Shaping a nanobody against demethylrebeccamycin-D-glucose O-methyltransferase

The starting design is a 122-residue nanobody that sits across strands and neighbouring loops of its target, demethylrebeccamycin-D-glucose O-methyltransferase. Every structure here is modelled, and every verdict on binding is a prediction drawn from it, not a measurement.

Target sequence: MTKTRIIETNQGIQGELNVTVYDQMMKRLRDKGWMETSQIIKSGIDKGLALEVGPGPGYLGLEWLKKTSNTQLMALDVSPDMIQLAEKNAQEYGLYQRVSYVLGNALSMPFEDEMYDAVFSSGSLHEWEEPQKVFNEINRVLKPGGLYFIGDLRRDMNLLLRWFLIWSTKPKEIIPGLITSIQASYTLKEIIDILQESQLQPTSVKKDPIGLSVIGRKVK

Starting design: QLQLVESGGGLVQPGGSLRLSCEASGFTLSIIFSGWYRQAPGKQRELVAFITDKDGTLYADSVKGRFTISRDNAKNTVYLQMNSLRPEDTAIYYCATYAVTESSYRSGKTYWGKGTPVTVSS

Here is the predicted structure of the unmutated complex.
Amino acid sequence: MTKTRIIETNQGIQGELNVTVYDQMMKRLRDKGWMETSQIIKSGIDKGLALEVGPGPGYLGLEWLKKTSNTQLMALDVSPDMIQLAEKNAQEYGLYQRVSYVLGNALSMPFEDEMYDAVFSSGSLHEWEEPQKVFNEINRVLKPGGLYFIGDLRRDMNLLLRWFLIWSTKPKEIIPGLITSIQASYTLKEIIDILQESQLQPTSVKKDPIGLSVIGRKVK
Amino acid sequence: QLQLVESGGGLVQPGGSLRLSCEASGFTLSIIFSGWYRQAPGKQRELVAFITDKDGTLYADSVKGRFTISRDNAKNTVYLQMNSLRPEDTAIYYCATYAVTESSYRSGKTYWGKGTPVTVSS
């Protein structure tokens, strides 16, 4: 029996220390090859103008840019401290000119209708106060025929896998936040129900050992 | 309020060149990016070229190597140099600029010009 979801307080990451700890964890995920970069590209998101929702330190978007050509990235985050870090990381990648970071809330994205060829997000879905509204904003900013990929942890992952994920996580200072994120994450069934109340009509809603993904194309 | 005026369109033979200009005027807090879009008869509007305030660029596959987007901050103008023009480049070309123009820097908006027609025909 899967435990009831515990909502994460969405205050954003504050302070230089907290941002640094989160950066170290995300860098480690990149170095282990545990980012969804290849899945995003395999779903057809490999050209044009893309939006990343909730880039955090920016490694997923930067890895996506590194492995694609003729692409440009816009990224939206609520945290000024995260944006500052992501810009620093983009400069270290030599990709500063291929990404622009925008301060804003995914519930009311500061972008025009039908602006993007693609939207992707990872690790942010559980933080969205009203995920149905964010799904509708993703649909709004996508061009007709535009693609999307939304991934996150899932609350109903195998308990042994949960233990291993927690045990293997570094730096150890991030572990309380990881536990909170797992408890705030959705099950596949819950996301399917939320999608039915939204304007997105995904091609695929899949679960992985520790996560889930929502993949689709905006119908005109 | 930001206003965009396109110029430089017209009739040209295949293989010819045109230079489109998009001059911005009015109040703005920050321009994040500008672009050229086109709409051919019976087709959807498509992005042709895109440039950011950091000079990052993006081109549609169909124009790559033939078109060049650039900007001149002193003139508040974005250019599209179109070389080796083909009949399929025939369209109305629109300038668009995404800018923050309100006191809240989180409220961005795209502004559009009225378009300049380009016809490539022998």

In the binder's CDR1, F33 rests on target M74 and M115. In CDR2, F50 lies against target L49 and Q72, L58 sits nearby, and K54 meets target Y96 and makes a backbone hydrogen bond to Q97. CDR3 reaches target L103, P110 and E112, while framework residues K64 and W112 touch target N70 and E112 respectively.

Numbering is sequential along each chain, with no antibody scheme. Each step swaps binder residues in the baseline, the best design so far.

Step 1 is L58->Y + R106->M. L58 lies against target G48, L49, N70 and T71, while R106 grazes target L103 and P110. If these swaps are made, the binder is predicted to bind better, and both enter the baseline. Y58 keeps target L49 and hydrogen-bonds to K143, whereas M106 only brushes target L103. Elsewhere, Y37 and F50 gain target E112 and M115 respectively, K54 forms a salt bridge with target E87, and T110 eases off target E112. Tyrosine's long reach and hydroxyl plausibly help, though the swaps are not tested separately.

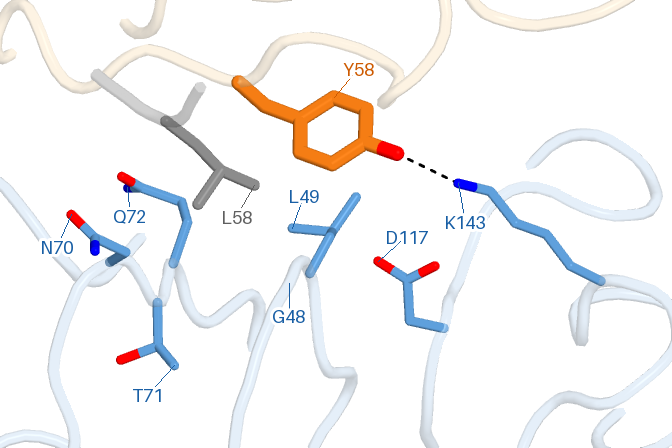
L58->Y, with the old side chain gray, the new one orange, and target residues including L49 and K143 blue. Throughout, dashed lines are the polar contacts of just the one model drawn; only those that persist from model to model count as bonds in the text.

Step 2 is F33->V + S107->N. F33 contacts target M74, F111 and M115, and S107 skims target L103 and G104. The annotation here is a much worse predicted binder. No reliable placement emerges. Valine may be too short to cover that hydrophobic patch, but N107 could also contribute.

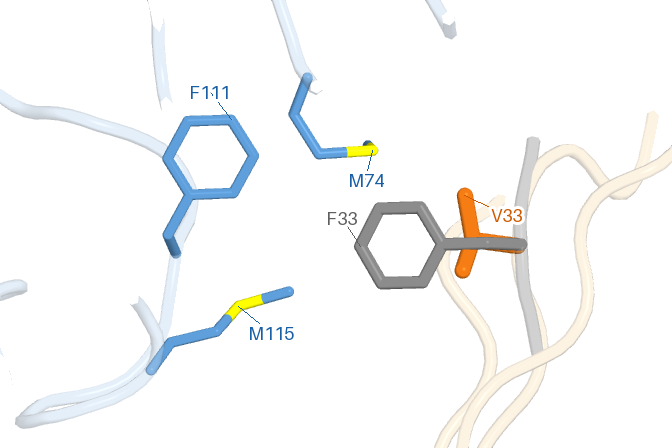
F33->V, laid onto the earlier pose, beside target M74, F111 and M115.

Step 3 is T57->Y + M106->V + G108->M. The old residues lightly touch target Q72, L103 and P110 respectively. Assessed in the model, the binder falls far short of the baseline. Its position is uncertain, so crowding by the larger side chains at 57 and 108 is only a guess.

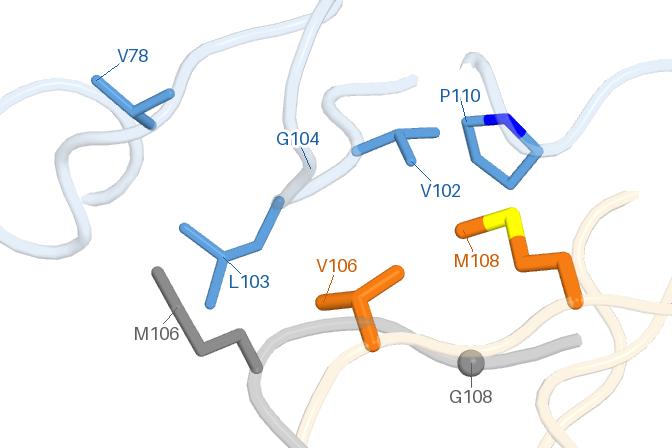
M106->V + G108->M near target V102, L103 and P110.

Step 4 is Y58->V + M106->L. Y58 spans target L49 and K143, while M106 brushes target L103. Carrying these swaps, the binder is expected to be much weaker than the baseline. It finds no dependable pose. Valine lacks tyrosine's reach and hydroxyl, so losing the bond to target K143 is a plausible cause.

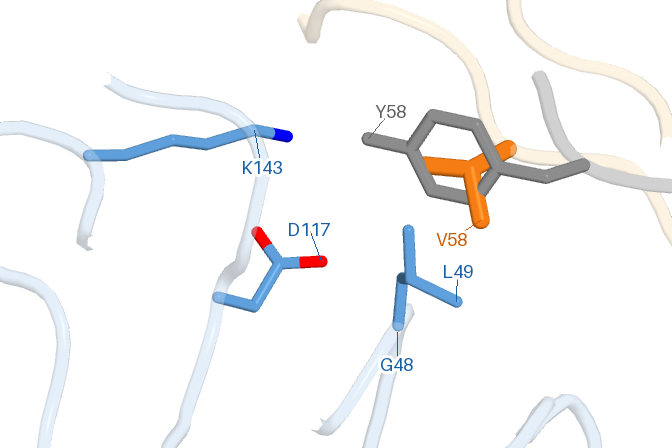
Y58->V beside target G48, L49 and K143.

Step 5 is Y58->L + S104->D. It again replaces the partner of target L49 and K143, along with a serine that has no lasting contact. The binder's predicted grip is thereby loosened. L58 touches target G48 and L49 but cannot bond to K143, and D104 stays free. Binder Y37, F50 and W112 lose packing, although T110 regains target E112. The missing tyrosine seems the likelier cause.

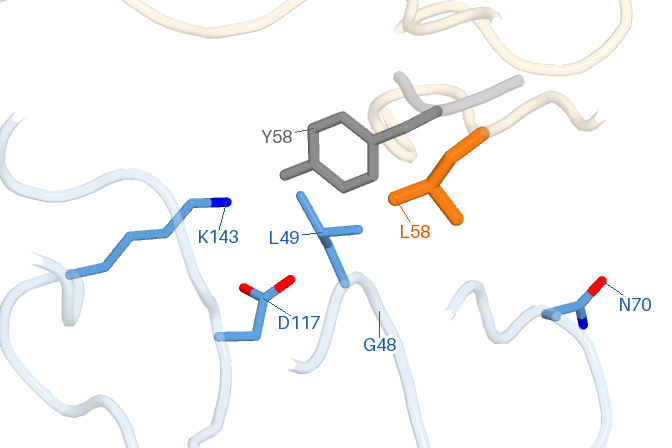
Y58->L beside target G48, L49 and K143.

Step 6 is G56->T + M106->L. G56 sits at the edge of target Q72 and Q97, and M106 at the edge of target L103. Predicted affinity is severely compromised. There is no trustworthy pose to explain why, though glycine may permit a CDR2 turn that branched threonine resists.

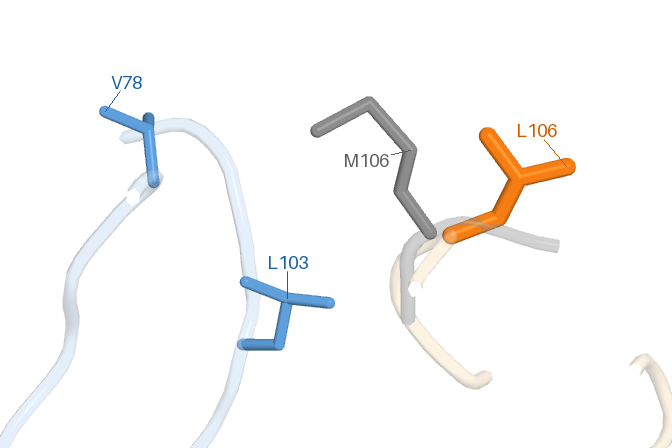
M106->L near target V78 and L103.

Step 7 is T52->Y + T57->L + M106->L. Both threonines graze target Q72, T52 also nears target S100, and M106 skims target L103. If these swaps are made, modelled binding is far worse. The binder has no settled placement. Tyrosine may be too bulky at 52, but L106 is now common to three losing variants and is also suspect.

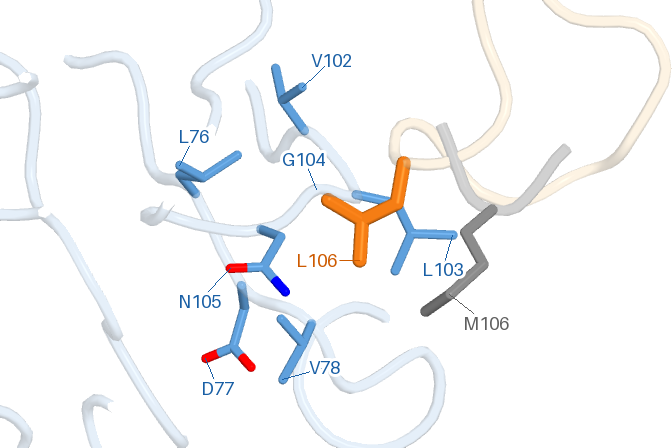
M106->L, laid onto the earlier pose, near target V78, L103 and G104.

Step 8 is Y58->F + T110->S. Y58 engages target L49 and K143, while binder T110 only brushes target P110 and E112. This pair is annotated as a far worse binder by prediction. No convincing pose results. Phenylalanine keeps the ring but drops the hydroxyl, which suggests the hydrogen bond matters, although S110 may share the blame.

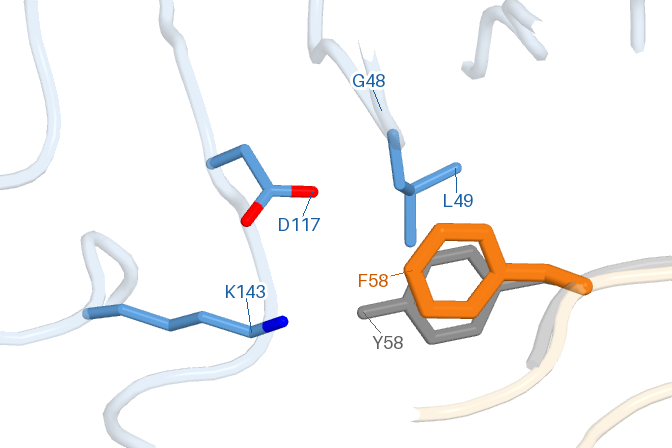
Y58->F beside target L49, D117 and K143.

Step 9 is Y98->F + Y105->P. Y98 rests on target V102 and P110, and Y105 has no persistent contact in the baseline. On assessment, the binder is predicted to outperform the baseline by a wide margin, and both swaps are kept. F98 holds the same partners and adds target F111, while P105 makes no steady contact. Binder S107 now meets target P110, T110 hydrogen-bonds to target E112, and F50 trades target M115 for Q72. A ring without a hydroxyl may suit this nonpolar patch, and proline may stiffen CDR3. Either could drive the gain.

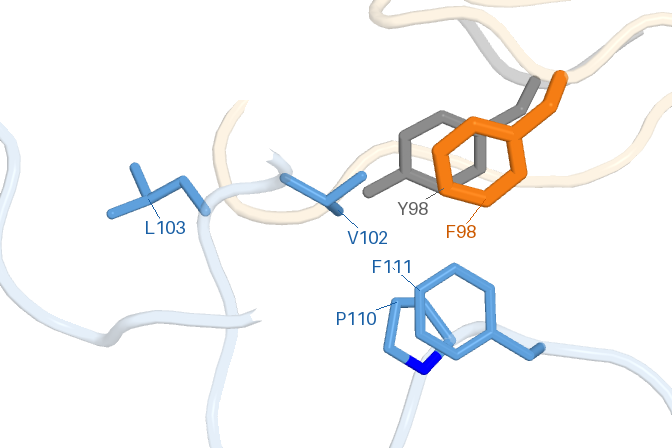
Y98->F among target V102, P110 and F111.

Step 10 is Y58->L + F98->Y. Y58 now touches target G48 and L49 and bonds to K143, while F98 contacts target V102, P110 and F111. Carrying both reversions, the binder is computed to be much weaker than the baseline. L58 loses target K143, Y98 loses target F111, and the new contacts of binder S107 and T110 vanish. P105 remains, so it apparently cannot sustain the improvement without these residues.

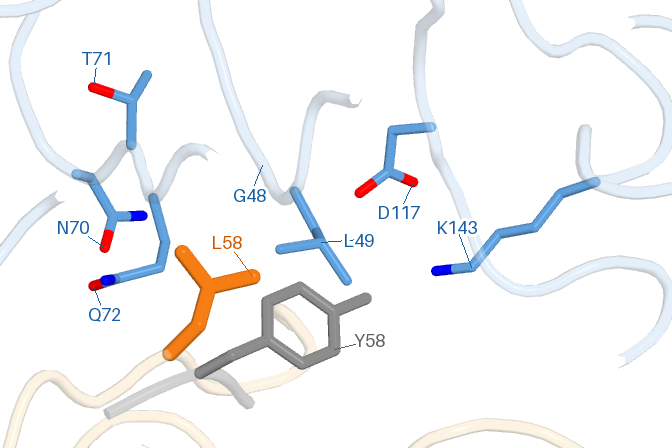
Y58->L near target G48, L49, N70 and K143.

Step 11 is F50->T + D55->S. F50 covers target L49, Q72 and M74, and D55 just reaches target Q97. So altered, the binder has a greatly loosened predicted grip. It cannot be placed with confidence. Small, polar threonine probably leaves uncovered the surface that the ring buries, though S55's part is unknown.

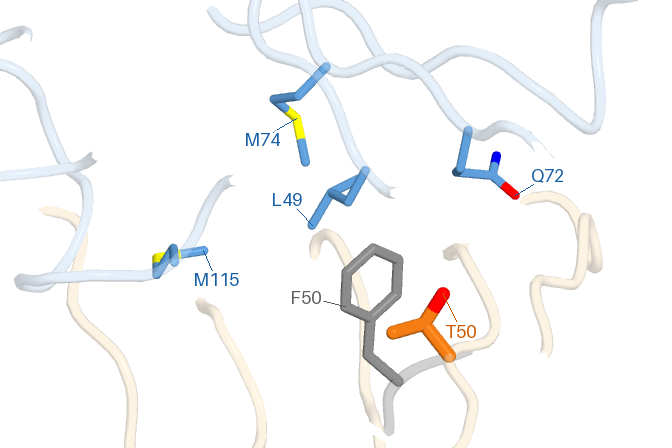
F50->T facing target L49, Q72 and M74.

Step 12 is F50->Y + D55->E, replacing the same ring over target L49, Q72 and M74 and the same aspartate near target Q97. The predicted affinity class is strongly compromised. Y50 retains only target L49, while E55 remains marginal. The added hydroxyl may be hard to accommodate against this largely nonpolar surface, but the swap is not isolated.

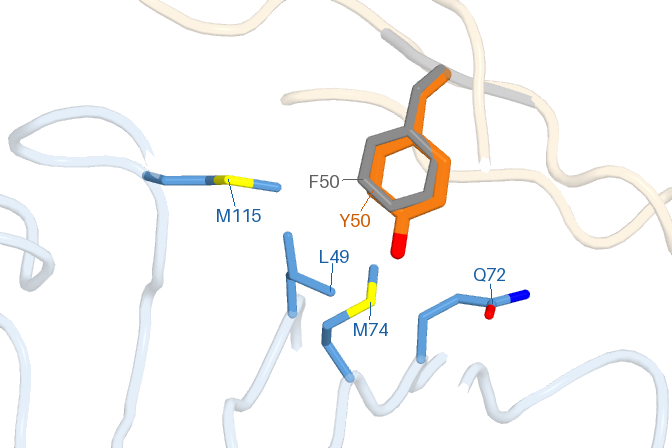
F50->Y facing target L49, Q72 and M74.

Step 13 is T52->N + S104->D + G108->A. T52 loosely borders target Q72, M74, Q97 and S100, S104 has no stable partner, and G108 grazes target P110. If these swaps are made, the binder is expected to bind better, and all three join the baseline. N52 hydrogen-bonds to the backbone of target Q97, A108 rests on target P110, and D104 stays unengaged. T57 gains a backbone hydrogen bond to target Q72, and K54 and F98 add packing on target Q97 and M74 respectively, while F50 and S107 give some up. Asparagine's amide and alanine's methyl plausibly bridge small gaps, though the credit cannot be divided.

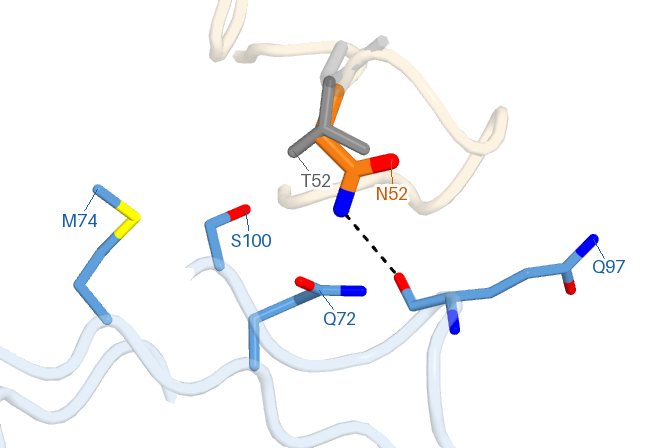
T52->N among target Q72, Q97 and S100.

Step 14 is I32->L + Y58->E. I32 skims target M74, S100 and V102, and Y58 holds target G48, L49 and K143. The computed annotation is a far worse binder. L32 stays peripheral, and E58 touches target G48 and Q72 without forming a salt bridge to K143. Binder F50 and N52 gain contacts, but T57 and F98 lose their newest ones. An opposite charge seems no substitute for a ring that both packs and positions a hydroxyl.

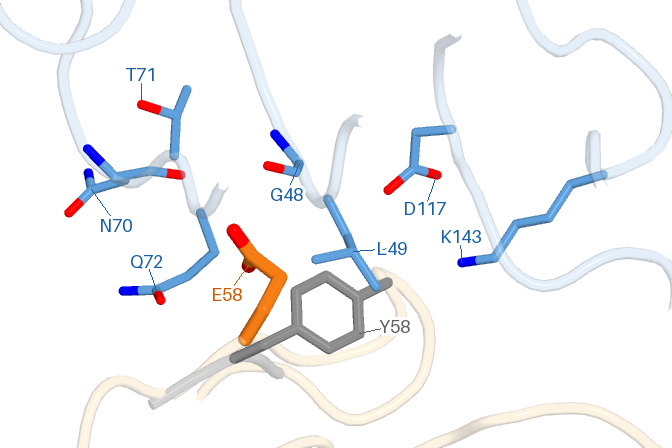
Y58->E near target G48, Q72 and K143.

Step 15 is F50->L + F98->H. F50 leans on target L49, and F98 on target M74, V102, P110 and F111. Assessed against the baseline, the binder is predicted to underperform badly. L50 shifts to target M74, while H98 keeps only target P110, bonding to its backbone. Binder I32 and N52 gain contacts, and T57 loses its bond. The new hydrogen bonds probably fail to repay the lost hydrophobic packing.

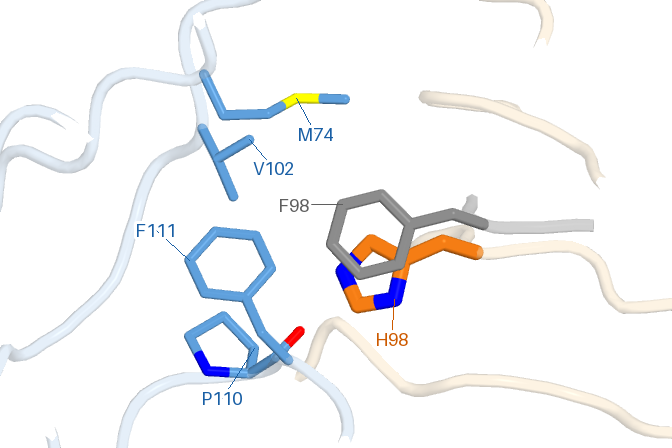
F98->H among target M74, V102, P110 and F111.

Step 16 is F50->L + N52->D. F50 touches target L49, and N52 bonds to the backbone of target Q97. Carrying this pair, the binder is predicted to be far weaker than the baseline. It adopts a different pose, with L50 on target E173 and D52 on target K172. Losing both a ring and a hydrogen-bond donor may unseat CDR2.

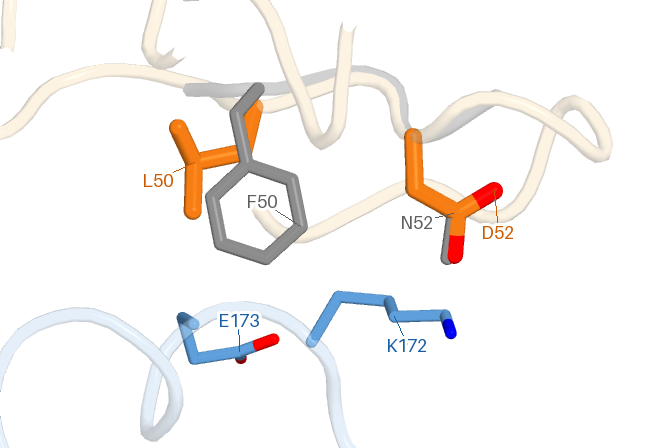
N52->D + F50->L near target K172 and E173, with the old binder laid onto the new pose.

The best design comes from step 13 and carries T52->N + L58->Y + Y98->F + S104->D + Y105->P + R106->M + G108->A. It is predicted to bind far better than the start, with a confidently modelled interface.

Final design: QLQLVESGGGLVQPGGSLRLSCEASGFTLSIIFSGWYRQAPGKQRELVAFINDKDGTYYADSVKGRFTISRDNAKNTVYLQMNSLRPEDTAIYYCATFAVTESDPMSAKTYWGKGTPVTVSS

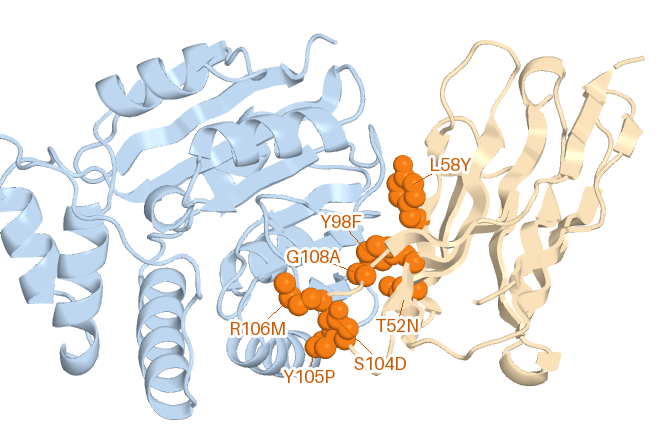
The final complex, with the target pale blue, the binder pale orange, and side chains that differ from the start as orange spheres.

Against this target, the predictions favor aromatic anchors matched to their surroundings. Phenylalanine suits binder position 33 over target M74 and M115, position 50 over target L49, and position 98 against target M74, V102, P110 and F111. Tyrosine suits position 58, where it can reach target K143. Around these, the models favor binder N52, K54 and T57 bonding to target Q97 and Q72, a small A108 on target P110, P105 and M106 on target L103, and Y37, T110 and W112 around target E112.

Because the swaps come in groups, these preferences are inferences. The predictions argue against shrinking the anchors, adding polarity at 50 or 98, removing the hydroxyl at 58, or putting bulky side chains at 52, 56, 57 and 108.